The starting design was a 63-residue minibinder that laid two helices against a DUF4269 domain-containing protein from Bacillaceae.

Target sequence: MLSGYNLFKRMETGNEIQQTAYKAVNELGIFNELSMYNPVLCGTLPIGIDVEGSDLDVIMEVQELNDFKDRLQSLYSSKESFKIKTTTIRNKEVIKANFIFNNFEFELFGQDQPVHKQHAYLHMVIELELLQQDSKLRENVVKLKQQGYKTEPAFCEILGITGDPYAGLIQFGVEKGIITDVL

Starting binder sequence: QREERRRRYYKRLRELIEEFAEELREYREKRARGRPIDPQLENGMEIVLAEIMDVIEALRKEQ

A model of the two together, with the target as the first chain:
């Protein structure tokens, strides 16, 4: 089982796109400049199911949203296509910033919740466990993603999970004991 | 189903403890050589420990 730290660290010696992403994340200073927010790189690149154009998603735990917003603007407002907004997800305010760097689209995400309980983290944990259990699953997921499926819908299609794929995959992970339902 | 879930929680707990031990080993090695501790390593250790505590609580509820 791999943590977010070791998943990111492995990208340094991974495939070419993982190596390039590893350098881009470190060059931006995300883990040093935002360390107080417990940043974790999530998404498809750390677990090796990325396709062309895959984003780099960084999730963070943030209690003071205005301070976080100011920090992101100070660090990254000069980056290509930088935008930042406050939005509401599941009745909680979150800050989302997007920009382009080294041909990657970054999404930096902060909310008042521990990162190990955030959906992006939980999805990554469930997906990694499933990929480790079934070597054929990786190829099938990538094929669906190349056809235009998003990641969680692709897993749910293969697993036969109906309904909302994002919530459904979480529920599947709880039922299988891959993640807990501890709040 | 209950017994299968408990078995999965023990498997995950073991994996998390092994992950924490690897991170702690790296932490100690850097300190012994006088190298700066990477904030990402400290954050990673904190996150893994929080996951361990969640699994322990889940096991308590399964009793």
């Amino acid at each position: 089982m791999l943590s977010g730290y070791n998943l990111f660290k492995r990208m340094e010696t991974g495939n070419e796109i993982q190596q390039t992403a590893y350098k881009a994340v470190n060059e931006l200073g995300i883990f040093n400049e935002l360390s107080m927010y417990n940043p974790v790189l999530c998404g498809t690149l750390p677990i090796g199911i990325d396709v062309e154009g895959s984003d780099l998603d960084v999730i963070m735990e943030v209690q003071e949203l205005n301070d976080f917003k100011d920090r992101l603007q100070s660090l990254y407002s000069s980056k290509e296509s930088f935008k930042i907004k406050t939005t509401t997800i599941r009745n909680k305010e979150v800050i989302k910033a997007n920009f382009i760097f080294n041909n990657f689209e970054f999404e930096l995400f902060g909310q008042d919740q521990p990162v190990h309980k955030q959906h992006a983290y939980l999805h990554m944990v469930i997906e990694l466990e499933l990929l480790q259990q079934d070597s054929k699953l990786r190829e099938n997921v990538v094929k669906l993603k190349q056809q235009g499926y998003k990641t969680e819908p692709a897993f749910c299609e293969i697993l036969g999970i109906t309904g909302d794929p994002y919530a459904g995959l979480i529920q599947f992970g709880v039922e299988k004991g891959i993640i807990t339902d501890v709040l | 189903q209950r017994e299968e879930r408990r078995r999965r929680y023990y498997k995950r707990l073991r994996e998390l403890i092994e992950e924490f031990a690897e991170e702690l080993r790296e932490y100690r090695e850097k300190r012994a050589r006088g190298r700066p501790i990477d904030p990402q390593l400290e954050n990673g250790m904190e996150i893994v420990l929080a996951e361990i505590m969640d699994v322990i609580e889940a096991l308590r509820k399964e009793q």

The binder's first helix ran from the target's Glu175 to Thr180 stretch, past Glu129, to the N-terminal region around Ser3 and Tyr5. The second helix touched target Tyr5, Phe8 and Phe31 at one end, then crossed His116 and Tyr121 to reach Val182. All structures, and every gain or loss of binding, were computed and not checked by measurement.

## Variant 1: position 8

Binder arginine 8, which lay against target Lys176 and Gly177 and hydrogen-bonded to the Lys176 backbone, was changed to glutamine. The substitution was computed to be favorable, and the variant became the incumbent, the design to beat. Gln8 gave up the backbone bond but added a hydrogen bond to target Glu129 and packing on Ile178. Removing a positive charge beside Lys176 may also have helped.

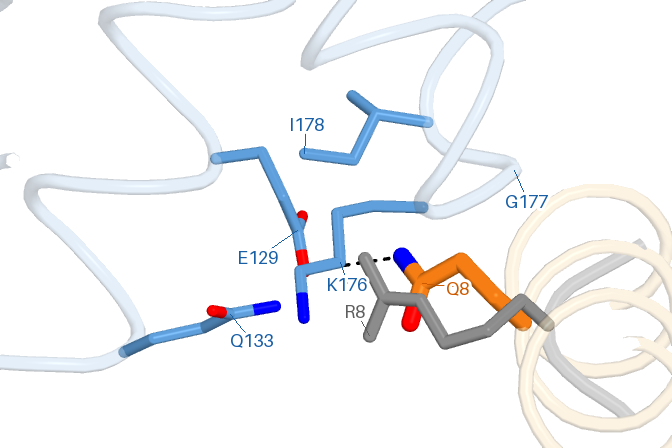
Arginine 8 (gray) to glutamine (orange), with target Glu129, Lys176, Gly177 and Ile178 in blue. In every panel, a dashed line is a polar contact in that particular model; a bond that most other predictions lack is treated as absent in the text.

## Variant 2: position 5

Arginine 5 to proline replaced a first-helix residue resting on target Gly177. The result was a poorer predicted binder. Pro5 only grazed target residues 175 to 177, and proline, lacking a backbone amide hydrogen, may have disturbed the helix.

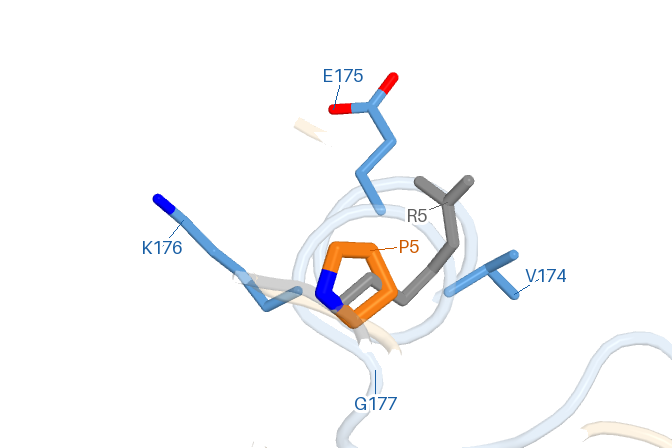
Arginine 5 to proline, near target Glu175, Lys176 and Gly177.

## Variant 3: position 54

In the incumbent's second helix, Asp54 made a hydrogen bond to target His116, a salt bridge to Lys117 and contact with Val182. Aspartate 54 to tryptophan was predicted to be strongly deleterious. Trp54 packed against all three, plus target Leu122 and Thr180, and hydrogen-bonded to Thr180 and the Val182 backbone. The broader contact apparently could not replace the carboxylate's bonds.

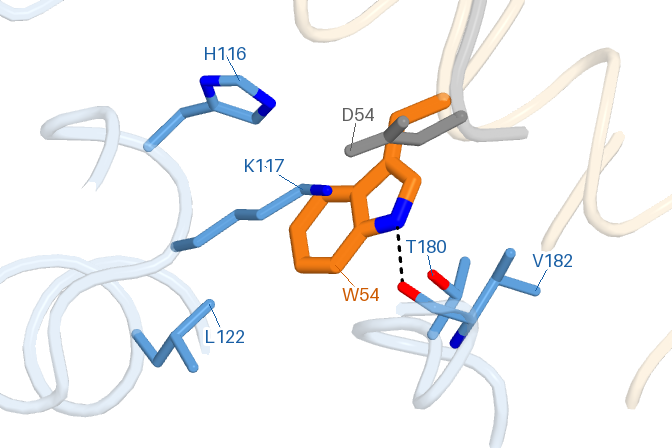
Aspartate 54 to tryptophan, among target His116, Lys117, Leu122, Thr180 and Val182.

## Variant 4: position 26

Glutamate 26 to arginine reversed the charge of a first-helix residue that touched and hydrogen-bonded to target Tyr5. It was predicted to be neutral and was not kept. Arg26 still lay against Tyr5 but bonded to target Asn6, plausibly an even trade.

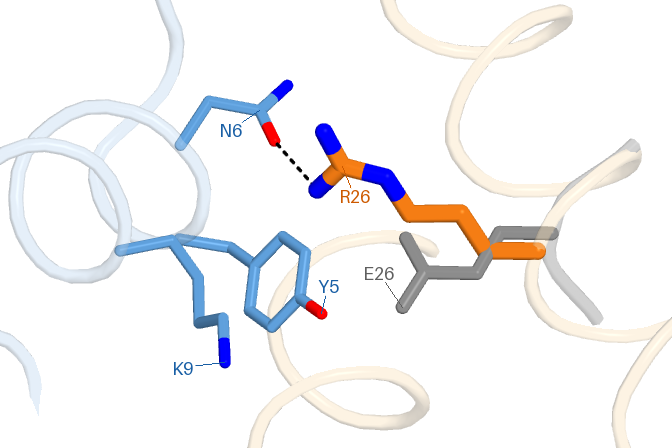
Glutamate 26 to arginine, beside target Tyr5, Asn6 and Lys9.

## Variant 5: positions 40 and 43

Glutamine 40 to glutamate and asparagine 43 to serine were combined in the second helix. Gln40 had touched target Tyr5, Phe8 and Phe31, while Asn43 had touched Asn38 and bonded to the Ser35 backbone. The pair was computed to be highly unfavorable. Glu40 lost Phe8, and Ser43 bonded to Asn38 instead of Ser35. This variant alone could not apportion the cost.

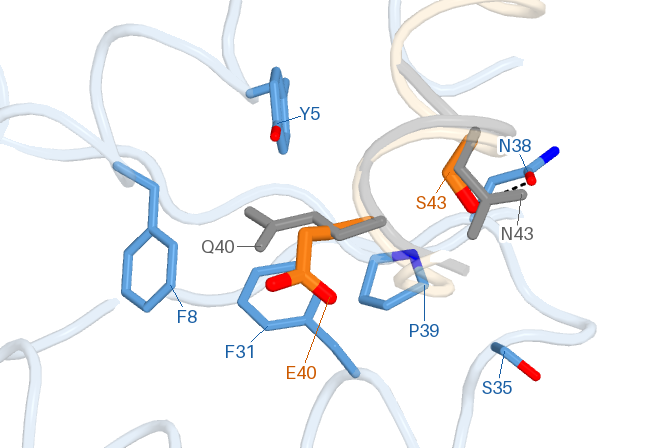
Glutamine 40 to glutamate and asparagine 43 to serine, with target Tyr5, Phe8, Phe31, Ser35 and Asn38.

## Variant 6: positions 5 and 47

Arginine 5 to leucine and isoleucine 47 to arginine altered binder residues lying on target Gly177 and Val115, respectively. This was a far poorer predicted binder. It could not be placed reliably on the target, so its contacts were unknown. A charge forced against nonpolar Val115 was a possible cause, but neither substitution was tried alone.

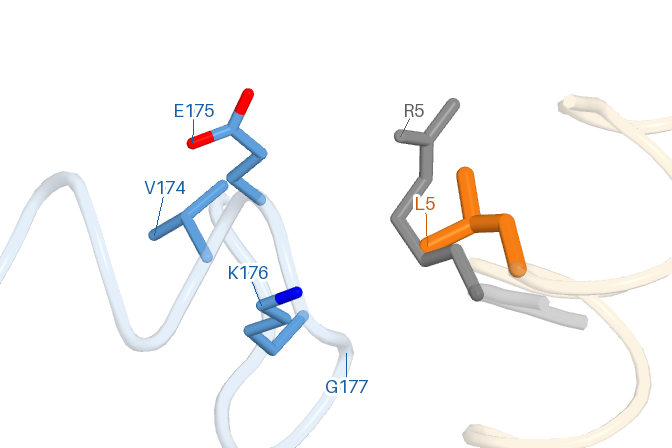
Arginine 5 to leucine, overlaid on the earlier design's pose near target Glu175, Lys176 and Gly177.

## Variant 7: positions 9 and 51

Tyrosine 9 to phenylalanine accompanied glutamate 51 to lysine. Binder Tyr9 had covered target Gly177, and Glu51 had touched target His116 and Tyr121, hydrogen-bonding to the latter. Together they were predicted to be strongly deleterious. Both new residues kept those contacts, leaving no local explanation, though binder Gln8 and Asn43 lost their hydrogen bonds to the target. The charge reversal was the more drastic change, but its effect was not isolated.

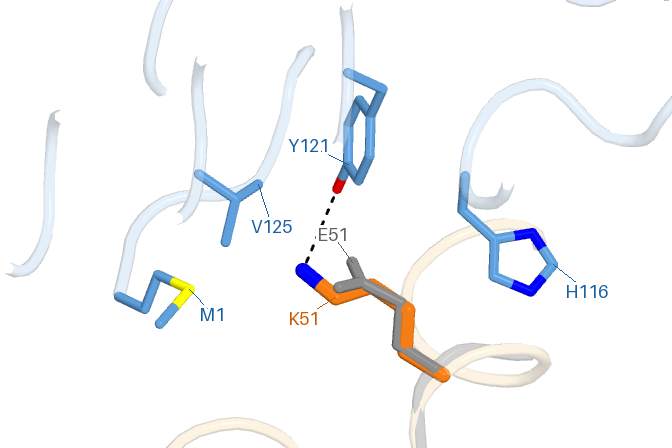
Glutamate 51 to lysine, with target Met1, His116, Tyr121 and Val125.

## Variant 8: position 40

Glutamine 40 to glutamate was next made alone, where the binder met target Tyr5, Phe8 and Phe31. It was computed to be unfavorable. Contact with Phe8 again disappeared, and this aromatic patch probably suited a neutral amide better than a charge. The penalty was smaller than in variant 5, suggesting that Ser43 had added a cost there.

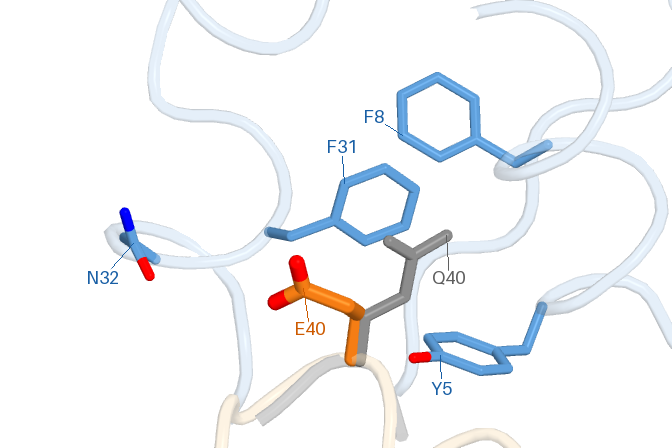
Glutamine 40 to glutamate, beside target Tyr5, Phe8 and Phe31.

## Variant 9: position 9

Tyrosine 9 to asparagine removed the binder ring that covered target Gly177. A much poorer predicted binder resulted. Asn9 merely brushed target Thr180, and neighboring binder residues Arg5 and Gln8 also lost contacts. Asparagine was probably too short to support this end of the interface.

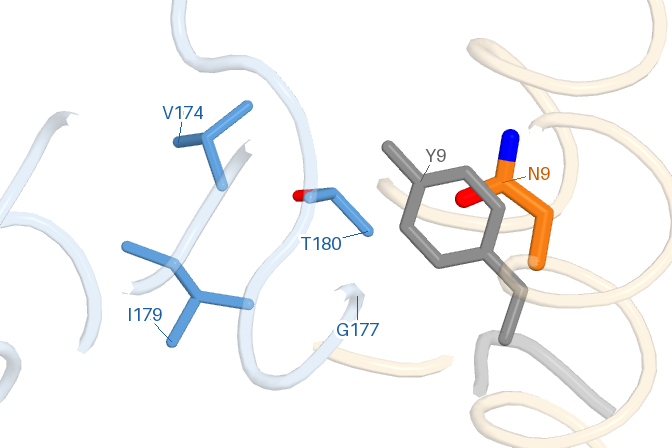
Tyrosine 9 to asparagine, near target Gly177, Ile179 and Thr180.

## Variant 10: position 54

Aspartate 54 to isoleucine replaced the binder's partner for target His116, Lys117 and Val182. The change was computed to be highly unfavorable. Ile54 touched only target Thr180. Two hydrophobic residues of different sizes had now fared alike, pointing to a need for aspartate's polar interactions.

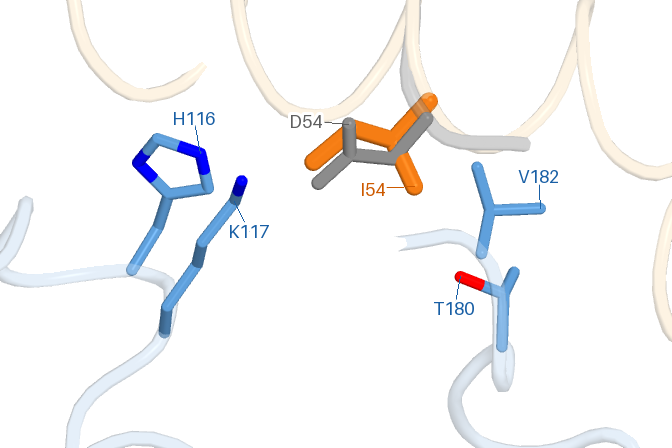
Aspartate 54 to isoleucine, with target His116, Lys117, Thr180 and Val182.

## Variant 11: positions 8 and 9

Glutamine 8 to methionine was paired with tyrosine 9 to arginine. Binder Gln8 had bonded to target Glu129 and lain along residues 176 to 178, with Tyr9 on Gly177. The combination was predicted to be beneficial and became the incumbent. Met8 packed against all four target residues, while Arg9 kept Gly177 and hydrogen-bonded to the Ile179 backbone. Long, flexible side chains seemed to fit this loop, although neither could take sole credit.

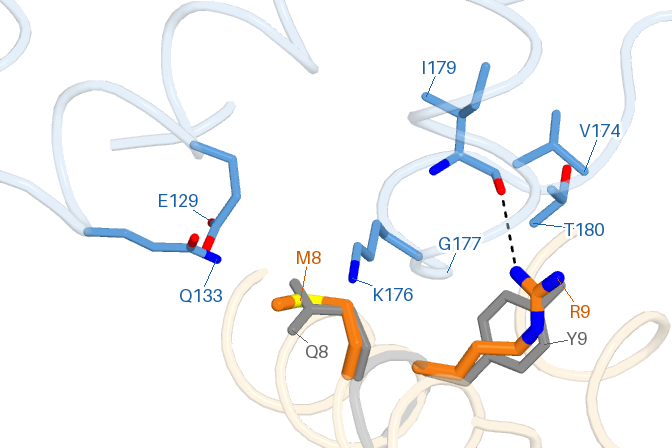
Glutamine 8 to methionine and tyrosine 9 to arginine, with target Glu129, Lys176, Gly177 and Ile179.

## Variant 12: positions 8 and 50

Methionine 8 to lysine came with alanine 50 to leucine. Binder Met8 had sat between target Glu129 and residues 176 to 178, and Ala50 against target His116. The variant was a far poorer predicted binder. Lys8 gained a salt bridge to Glu129 but lost Ile178, and binder Arg9 lost its backbone bond; Leu50 still touched His116. Either a positive charge near Lys176 or crowding at His116 could have been responsible.

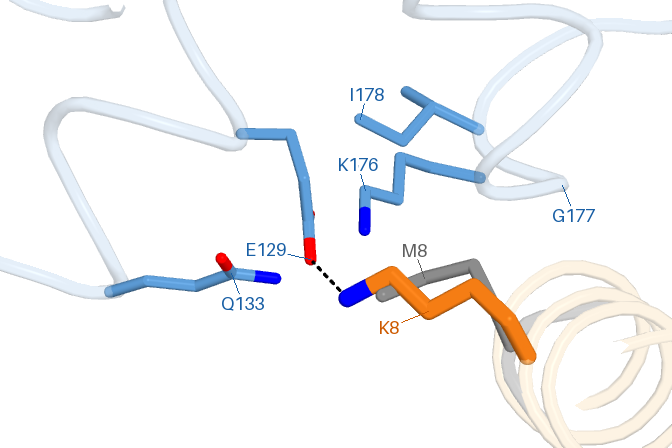
Methionine 8 to lysine, near target Glu129, Lys176, Gly177 and Ile178.

## Variant 13: positions 8 and 43

Methionine 8 to glutamine and asparagine 43 to serine revisited the binder's contacts with target Glu129 and residues 176 to 178, and with Ser35 and Asn38. They were predicted to be strongly deleterious. Gln8 hydrogen-bonded to target Glu129 and Gln133, while Ser43 again exchanged the Ser35 bond for one to Asn38. The parallel with variant 5 cast suspicion on serine, though losing methionine may have contributed.

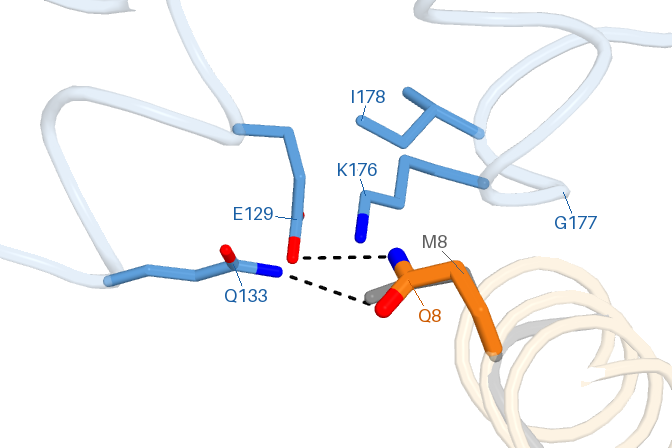
Methionine 8 to glutamine, near target Glu129, Gln133, Lys176 and Ile178.

## Variant 14: position 23

Glutamate 23 to methionine changed a first-helix residue that hydrogen-bonded to target Ser3 and touched Tyr5. Computed to be favorable, it was carried forward. Met23 packed against both residues, and binder Glu19 gained packing and a backbone hydrogen bond at target Leu2. A nonpolar side chain may have been easier to bury beside the Tyr5 ring.

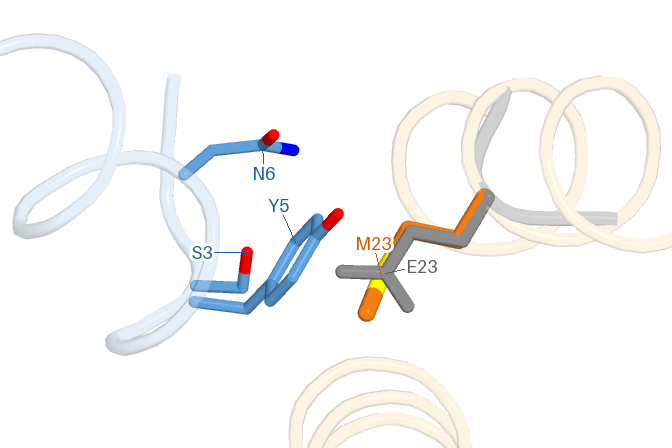
Glutamate 23 to methionine, beside target Ser3, Tyr5 and Asn6.

## Variant 15: position 4

Glutamate 4 to lysine altered a binder residue in only glancing contact with target Lys176. The substitution was predicted to be neutral, and the incumbent stayed. Lys4 found no consistent partner, as might be expected at the edge of an interface.

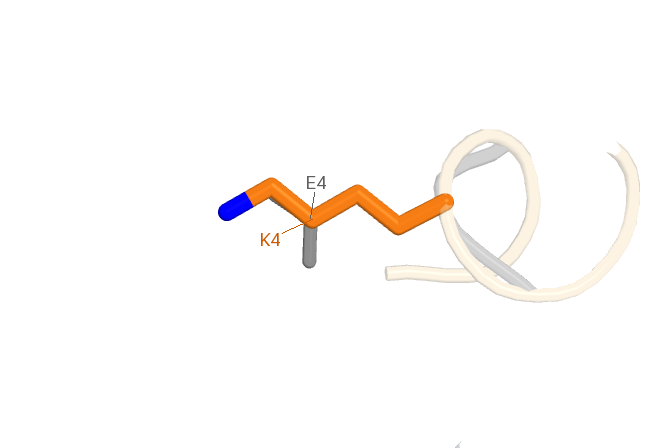
Glutamate 4 to lysine, with no target residue near enough to draw.

## The final design

Variant 14 was the best overall and a far better predicted binder than the start, from which it differed by Met8, Arg9 and Met23.

Final binder sequence: QREERRRMRYKRLRELIEEFAEMLREYREKRARGRPIDPQLENGMEIVLAEIMDVIEALRKEQ

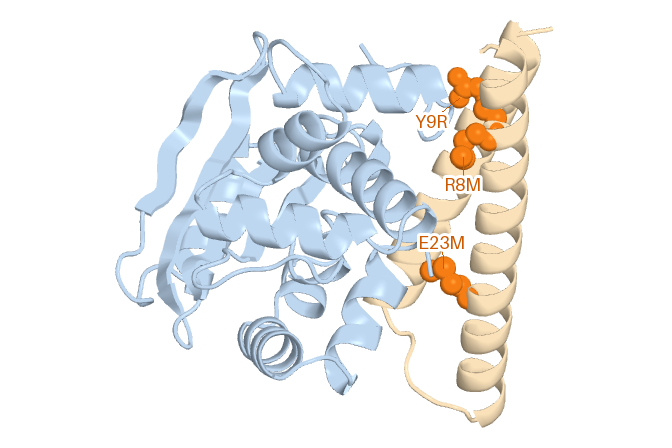
The final complex, with the target pale blue, the binder pale orange and side chains that differ from the start as orange spheres.

On the binder's first helix, the predictions favored an uncharged side chain at position 8, one long enough to reach target Gly177 at position 9, and methionine at position 23 against target Tyr5. Positions 4 and 26 tolerated charge reversal. On the second helix, they favored keeping Gln40 at the target's aromatic patch, Asp54 beside target His116 and Lys117, and probably Asn43 on the target's Ser35 backbone.

They disfavored proline at binder position 5, asparagine at 9, a negative charge at 40 and hydrophobic residues at 54. Positive charges at 47 and 51 and extra bulk at 50 were also suspect, but appeared only in paired substitutions.